User: The target is acylphosphatase from Alphaproteobacteria.

Target sequence: MISDITTFSIEVKGRVQGVGYRAWVEKTAKNFDLVGWVMNCEDKSVRIKISGKKKNIKMFLIECYKGPIFSNVQDVKANETSFKKFKGFEIRF

Starting antibody Fv, numbered sequentially along each chain: VH: QVQLKESGPGLVQPSQTLSLTCTVSGFPDVLSKDNWVRQATGRGLEWMGGVDFFDDTVYNSALKSRLTITRDTSKSQVFLKMHSLQSEDTATYYCARATFIGAFLYYLTDAWGQGTTVTVSS VL: DIQMTQSPASLSASLGETVTIECRASEDIKGRVAWYQQKPGKSPQLLIYNAKTLKTGVPSRFSGSGSGTQYSLKINSLQSEDVASYFCQHTYNERLTFGGGTKLELK

In silico complex, binder last:
């Protein structure tokens, strides 16, 4: 097992629903060779689960503060979790 | 609240390798960096380098050739190793946390250790 | 590395005077400057961040200004407890370099 591969759970708060954020996350995750999923939550946050190389996850986390043009990201909270394997990146509803 | 405490030898000999430990307690933050900063007596603060949760390191270009900063896999300790000590390396060594404020893309250093004094004997 | 050039290196002033310390960055740092006070034998203490924002608890006689590459720390109505060394630091990226420092003394 390569020690640089891991899984993160991420919560994004702000004006992040209804602004194309999940589609932007999918595109960004694929650009960094990351797999997992993204979904909107009832509390208006966006939840992300992501697996891949640690360095790519770091770059992805920094990008999560940017988001698409109509978003306004206020906070990104991230925690490393047990490794979980995913086949691709999906938007969950 | 983050608390940092430096520990290590107070006296070392020239040409030896300095090894310091920073013990970090408080709330983890994966994009923040824990840094080493030193200050020779009567001199200014010199940022030495830092490391984050992802083991990404940055080093002061002037020190890079002899400096290694690492952290414990448990994420509670940060280490400094510096080779080829000379008398000019006599200083107080601080560790400090630079919190990444991602919404505004800047760092805020709001926690410092008390410092540990290292004397390189002649 | 972004270089921070701080002046003056030392400064002597009387109680009640206004003093100004300058800091120049080698490139545009978008207002990402912090200022620290350090009293003898103590760790540095944050005074100001983002060029102009006072940390909670810092006396209002301290103020910061500047933009681009040029920044200043001002101390109005100097008090005896303000005798210390002062440092600027850029916070623009992860290579958090300091200015050379200013030692402030009473006349």
């Amino acid at each position: 097992m390569i020690s640089d591969i891991t899984t993160f759970s991420i919560e994004v708060k702000g004006r992040v629903q209804g602004v194309g954020y999940r589609a932007w996350v999918e595109k960004t995750a694929k650009n960094f060779d990351l797999v997992g999923w993204v979904m909107n939550c009832e509390d208006k946050s966006v939840r992300i689960k992501i697996s891949g190389k640690k360095k790519n996850i770091k770059m992805f986390l920094i990008e999560c503060y940017k988001g698409p043009i109509f978003s306004n990201v206020q906070d990104v909270k991230a925690n490393e979790t047990s490794f979980k394997k995913f086949k691709g990146f999906e938007i969950r509803f | 609240q983050v608390q940092l405490k430096e520990s290590g030898p107070g006296l070392v000999q020239p040409s030896q390798t300095l090894s310091l430990t920073c013990t970090v307690s408080g709330f983890p933050d994966v994009l923040s960096k824990d840094n080493w900063v030193r200050q020779a007596t009567g001199r200014g603060l010199e940022w030495m380098g830092g490391v984050d949760f992802f083991d990404d390191t940055v080093y002061n270009s002037a020190l890079k050739s002899r400096l290694t900063i690492t952290r414990d896999t448990s994420k509670s300790q940060v280490f400094l190793k510096m080779h080829s000590l000379q008398s000019e390396d006599t200083a107080t060594y601080y560790c400090a946390r630079a919190t990444f404020i991602g919404a505004f893309l800047y760092y805020l250093t709001d926690a410092w250790g008390q410092g540990t004094t290292v004397t390189v004997s002649s | 590395d972004i270089q921070m050039t701080q002046s003056p290196a030392s400064l002597s002033a009387s109680l009640g005077e206004t003093v100004t310390i300058e800091c120049r960055a080698s490139e545009d740092i978008k207002g990402r400057v912090a200022w620290y006070q350090q009293k003898p034998g103590k760790s540095p203490q944050l005074l100001i961040y983002n060029a102009k924002t006072l940390k909670t608890g810092v006396p209002s006689r301290f103020s910061g200004s500047g933009s681009g590459t040029q920044y200043s720390l001002k101390i109005n109505s100097l008090q005896s407890e303000d005798v210390a060394s002062y440092f600027c630091q850029h916070t623009y990226n992860e290579r958090l370099t300091f200015g050379g420092g200013t030692k402030l003394e009473l006349k």

Reply: All structures and binding outcomes here are computed predictions, not measurements.

User: Should the heavy K33R/A103R variant bind worse than the starting sequence?

Reply: No, it is predicted to bind better, and it becomes the parent sequence. In CDR-H1, Arg33 sits near the like charge of target Lys58, just as Lys33 does. In CDR-H3, Ala103 only grazes target Tyr65 and Val73, whereas the longer Arg103 rests against target Gln74. That added reach may help, but the two mutations arrive together, so neither can take the credit alone.

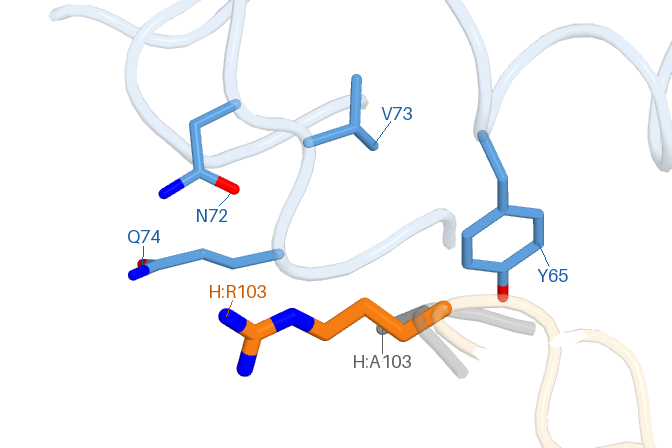
Heavy A103R near target Tyr65, Asn72, Val73 and Gln74, with the old side chain gray, the new one orange and target residues blue. Dashes in these pictures mark polar contacts in a single prediction; only those that persist from model to model count as bonds in the text.

User: Is heavy F54M/G102Y harmful or helpful?

Reply: Very harmful, by prediction. In CDR-H2, Phe54 lies against target Phe8, Lys54, Ile57, Lys58 and Leu61, and methionine keeps all but Leu61. In CDR-H3, Gly102 just brushes target Tyr65, while Tyr102 presses on Tyr65 and Lys66. The binder shifts, and despite some new contacts, heavy Leu31 leaves target Leu61 and heavy Phe100 leaves target Ile62. Either mutation could be responsible.

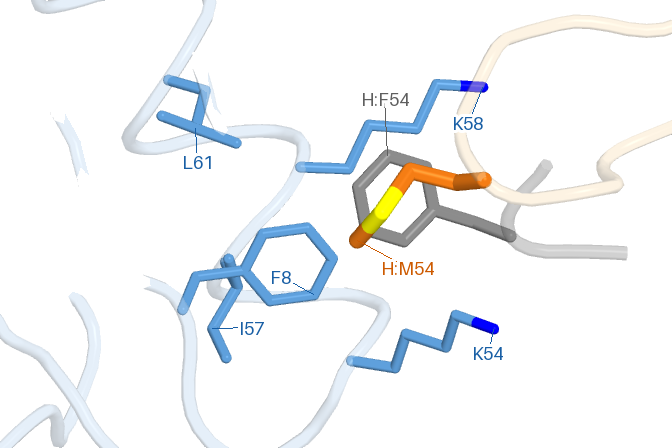
Heavy F54M with target Phe8, Lys54, Ile57, Lys58 and Leu61.

User: Where does heavy R33V stand relative to the parent sequence?

Reply: Behind it in predicted binding. Valine removes the positive charge near target Lys58, which sounds favorable, but it makes no lasting target contact, and heavy Leu31 and Phe54 both lose target Leu61. The long side chain may support the neighboring loops in a way that outweighs the repulsion.

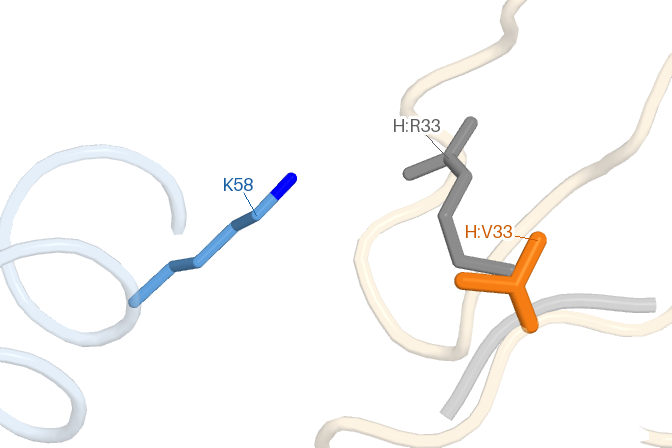
Heavy R33V beside target Lys58.

User: Would heavy R103K compromise the binder's hold?

Reply: Unlikely; the predicted hold stays about the same. Lysine hydrogen-bonds to target Gln74 where arginine lies against it, and heavy Phe100 loses target Ile62. Either long, positive side chain seems able to engage this polar strand residue. The parent sequence keeps Arg103.

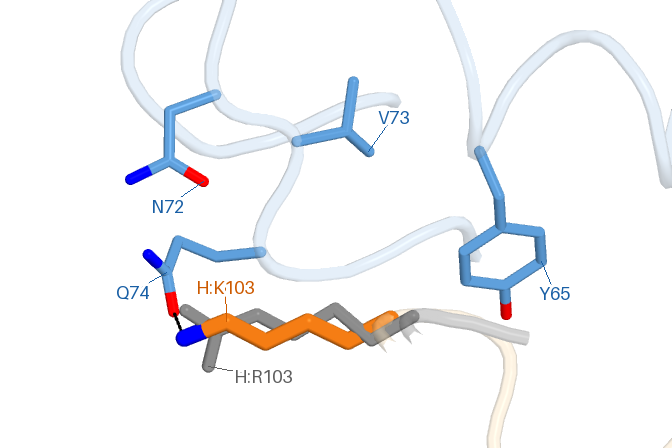
Heavy R103K with target Tyr65, Asn72, Val73 and Gln74.

User: What does heavy L31F do to affinity?

Reply: It raises predicted affinity, and this variant becomes the parent sequence. In CDR-H1, Leu31 touches target Leu61 and Ile62. Phenylalanine keeps Leu61 and trades Ile62 for Tyr65 and Val76, spanning helix and strand. Heavy Val30 gains target Leu61 as heavy Phe54 gives it up, and heavy Arg103 gains target Tyr65. The broader ring probably covers this hydrophobic patch more fully.

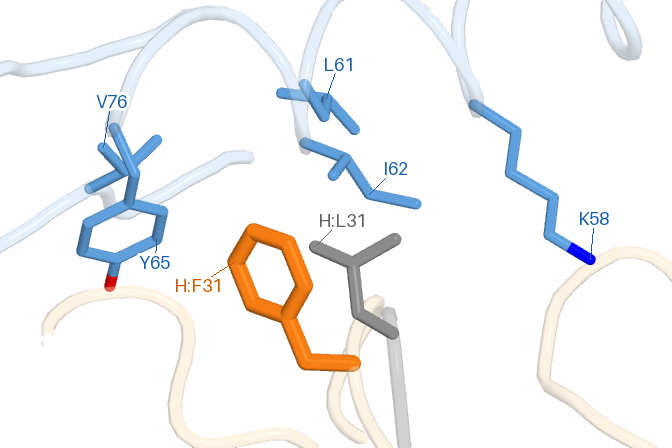
Heavy L31F with target Lys58, Leu61, Ile62, Tyr65 and Val76.

User: Should heavy D52E bind worse than the parent sequence?

Reply: Yes, far worse, according to the prediction. Asp52 in CDR-H2 forms a salt bridge with target Lys58. Glutamate keeps the bridge and also lies against the lysine, while heavy Val30 gains target Phe8 and heavy Phe54 regains target Leu61. These contacts do not explain the drop; the extra methylene may strain the loop.

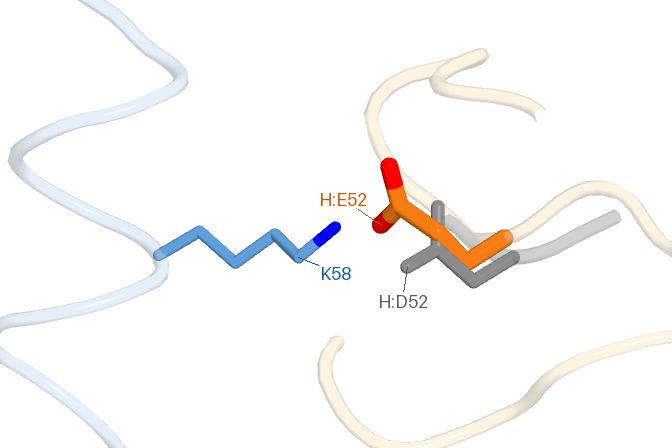
Heavy D52E beside target Lys58.

User: Does heavy F54D help or harm?

Reply: It harms predicted binding severely. Phe54 lies against target Phe8, Lys54 and Lys58, but with aspartate the binder has no reliable placement. An acid might seem suited to two lysines, yet their stems are nonpolar, and together with Phe8 they probably call for a hydrophobic partner.

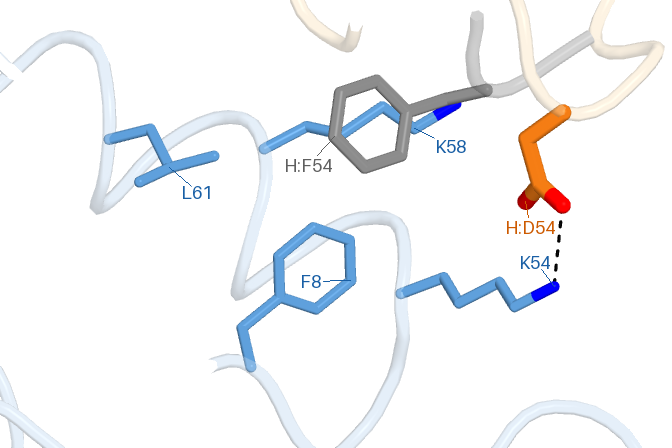
Heavy F54D with target Phe8, Lys54, Lys58 and Leu61.

User: How does heavy G102S compare with the parent sequence?

Reply: It falls far behind in predicted binding. Gly102 makes only glancing contact with target Tyr65, yet even a small serine leaves the binding geometry uncertain. There may be no room for a side chain, or CDR-H3 may need a backbone shape that glycine adopts most easily.

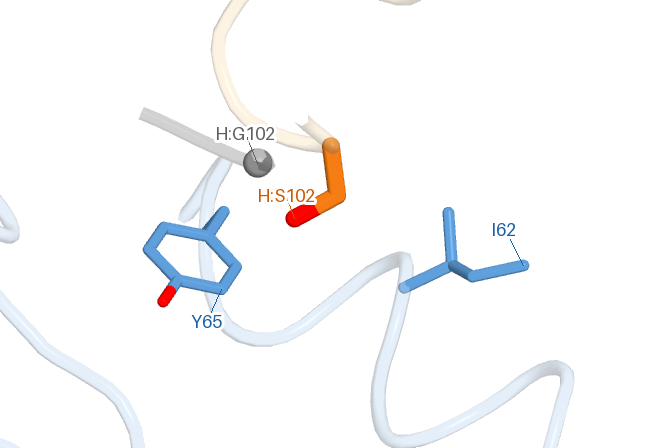
Heavy G102S near target Ile62 and Tyr65.

User: Is heavy F54Y likely to loosen the hold?

Reply: Yes, the predicted hold weakens greatly. Tyrosine stays against target Lys54 and Lys58 but loses Phe8. Heavy Val30 moves from target Ala78 to Phe8, and light Glu94 gains a salt bridge with target Lys58, without making up the loss. The added hydroxyl may keep the ring from settling into its nonpolar site.

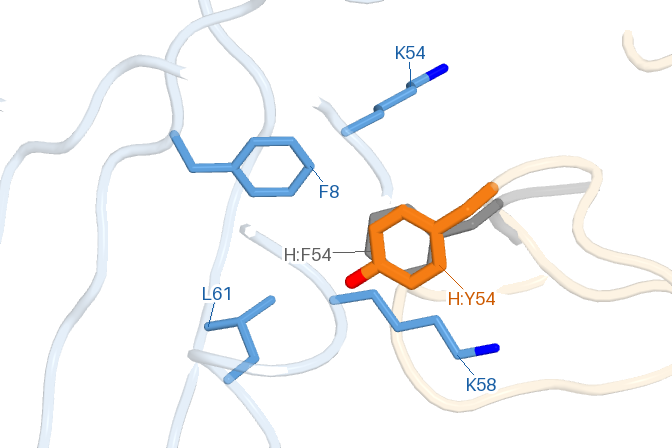
Heavy F54Y with target Phe8, Lys54, Lys58 and Leu61.

User: How does heavy F100T affect affinity?

Reply: It sharply lowers predicted affinity. Phe100 in CDR-H3 rests on Ile62 of the target helix, and the smaller, more polar threonine has no stable target contact. Heavy Arg103 also leaves target Gln74 and hydrogen-bonds to Asn72. The ring may both cover the isoleucine and help position the loop.

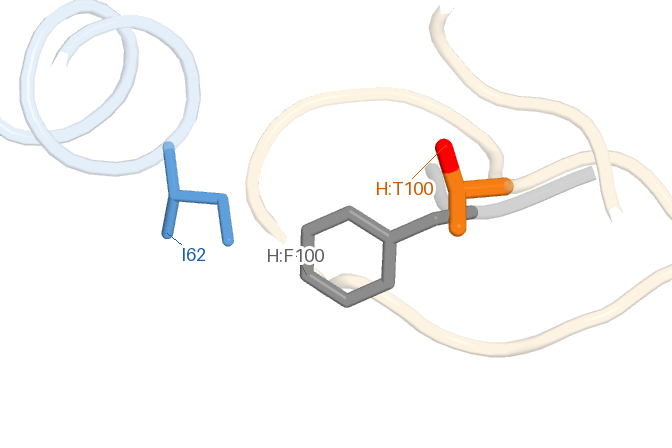
Heavy F100T beside target Ile62.

User: Should heavy G102W bind worse than the parent sequence?

Reply: Yes, it is predicted to bind far worse. Replacing the glycine that skims target Tyr65 with tryptophan yields no dependable binding arrangement. With serine faring similarly, the problem may be having any side chain here.

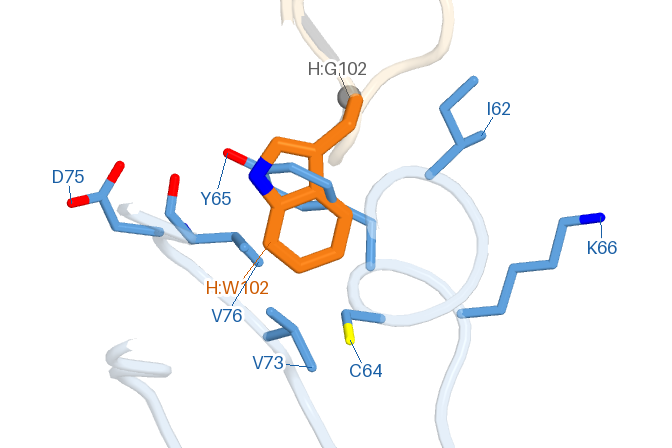
Heavy G102W laid onto the parent sequence's pose, with target Ile62, Cys64, Tyr65, Lys66, Val73, Asp75 and Val76.

User: Is heavy R33T helpful or harmful?

Reply: Harmful, in the prediction. Like valine, threonine removes the like charge near target Lys58 but holds no target contact of its own, although heavy Val30 gains target Phe8. Both short, branched replacements lose ground, suggesting that length or shape matters more here than relieving repulsion.

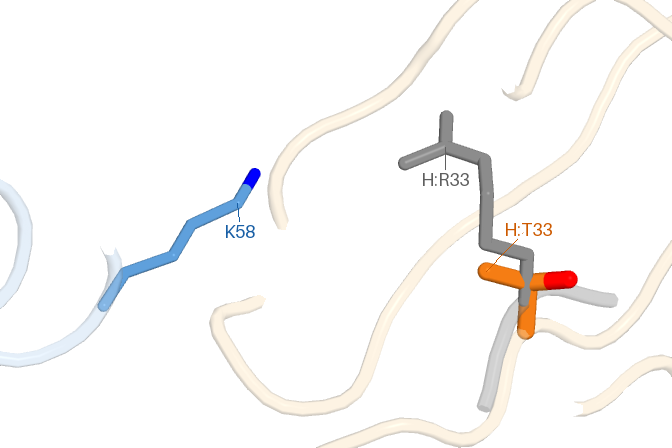
Heavy R33T beside target Lys58.

User: Where does heavy F53L/G102L stand against the parent sequence?

Reply: Far behind in predicted binding. Phe53 in CDR-H2 contacts target Phe8, and Gly102 grazes target Tyr65; with both changed to leucine, the binder cannot be placed with confidence. Given the other mutations at 102, losing glycine could suffice, so the effect of Leu53 remains unknown.

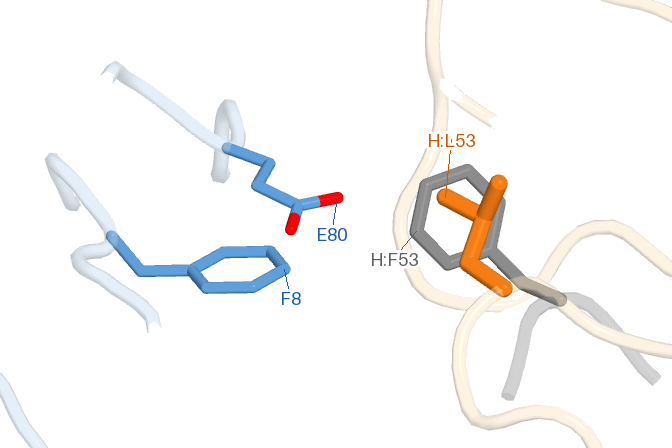
Heavy F53L with target Phe8 and Glu80.

User: Would heavy D56Q weaken the hold?

Reply: Probably not; the predicted hold is about level. Asp56 in CDR-H2 forms a salt bridge with target Lys58, whereas neutral glutamine lies against target Lys55. Light Glu94 now bridges to Lys58 and heavy Asp52 rests against it, which may compensate. Heavy Phe54 also gains target Leu61, while heavy Arg103 loses target Tyr65. The parent sequence keeps Asp56.

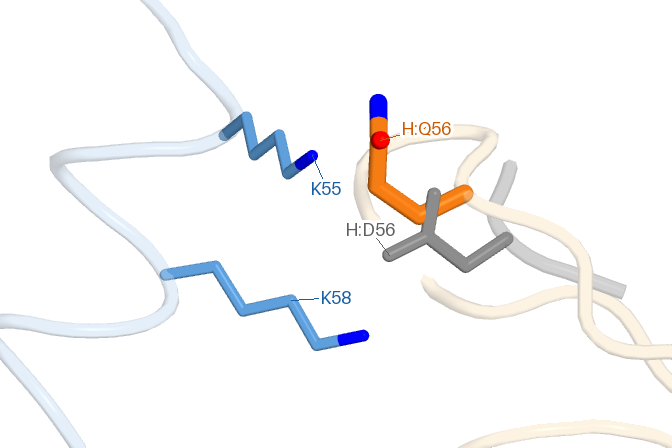
Heavy D56Q with target Lys55 and Lys58.

User: What does heavy F53Y do to affinity?

Reply: It raises predicted affinity, and this variant becomes the parent sequence. Tyrosine preserves the ring contact with target Phe8 and adds a hydrogen bond to target Glu80, while heavy Val30 also gains Phe8. The hydroxyl probably helps here because, unlike at heavy position 54, it finds a polar partner without displacing the ring from Phe8.

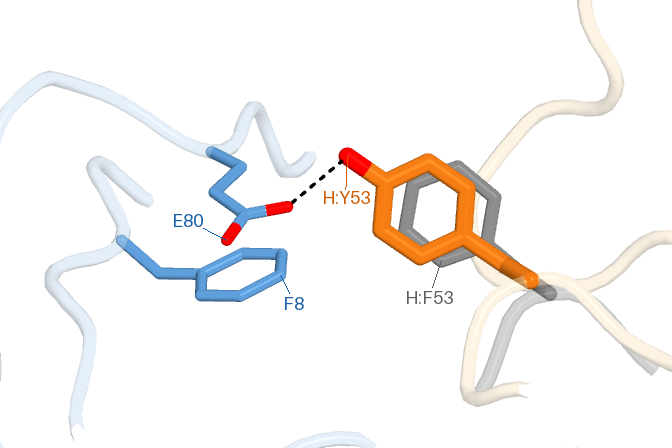
Heavy F53Y with target Phe8 and Glu80.

User: Should heavy F54R bind worse than the parent sequence?

Reply: Yes, far worse by prediction, with no trustworthy placement on the target. Arginine replaces the ring that lies against target Phe8, Lys54 and Lys58, and would bring positive charge toward those lysines. Since aspartate also does poorly, losing the nonpolar ring is the likelier common cause.

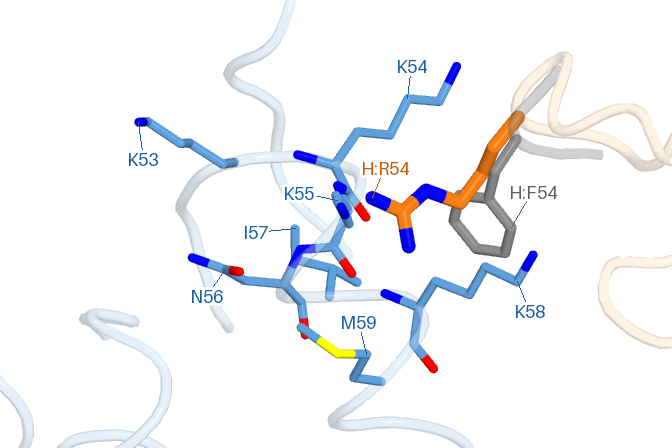
Heavy F54R laid onto the parent sequence's pose, with target Lys53, Lys54, Lys55, Asn56, Ile57, Lys58 and Met59.

User: Which design is best overall?

Reply: The one carrying heavy L31F/K33R/F53Y/A103R. It is predicted to bind far better than the starting sequence, with a confidently modelled interface.

Final sequence: VH: QVQLKESGPGLVQPSQTLSLTCTVSGFPDVFSRDNWVRQATGRGLEWMGGVDYFDDTVYNSALKSRLTITRDTSKSQVFLKMHSLQSEDTATYYCARATFIGRFLYYLTDAWGQGTTVTVSS VL: DIQMTQSPASLSASLGETVTIECRASEDIKGRVAWYQQKPGKSPQLLIYNAKTLKTGVPSRFSGSGSGTQYSLKINSLQSEDVASYFCQHTYNERLTFGGGTKLELK

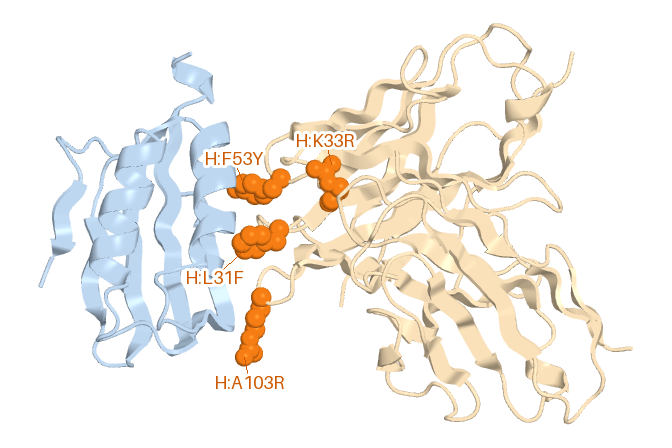
The whole final complex, with the target pale blue, the binder pale orange and side chains that differ from the start as orange spheres.

User: What does this target want from a binder?

Reply: The predictions favor heavy-chain hydrophobic residues covering the target's helix and neighboring strands. Heavy Val30 meets target Phe8, Leu61 and Ala78, and heavy Phe31 meets target Leu61, Tyr65 and Val76. Heavy 54 favors phenylalanine against target Phe8 and the two lysines, Lys54 and Lys58. Heavy Phe100 is also worth keeping, although its contact with target Ile62 comes and goes.

Among polar contacts, the predictions favor tyrosine at heavy 53 to reach target Glu80, a short acid at heavy 52 to pair with target Lys58, and arginine or lysine at heavy 103 beside target Gln74. Heavy 56 accepts aspartate or glutamine.

They disfavor short, branched replacements for heavy Arg33, lengthening Asp52, adding charge or a hydroxyl at 54, swapping Phe100 for threonine, and putting a side chain in place of Gly102.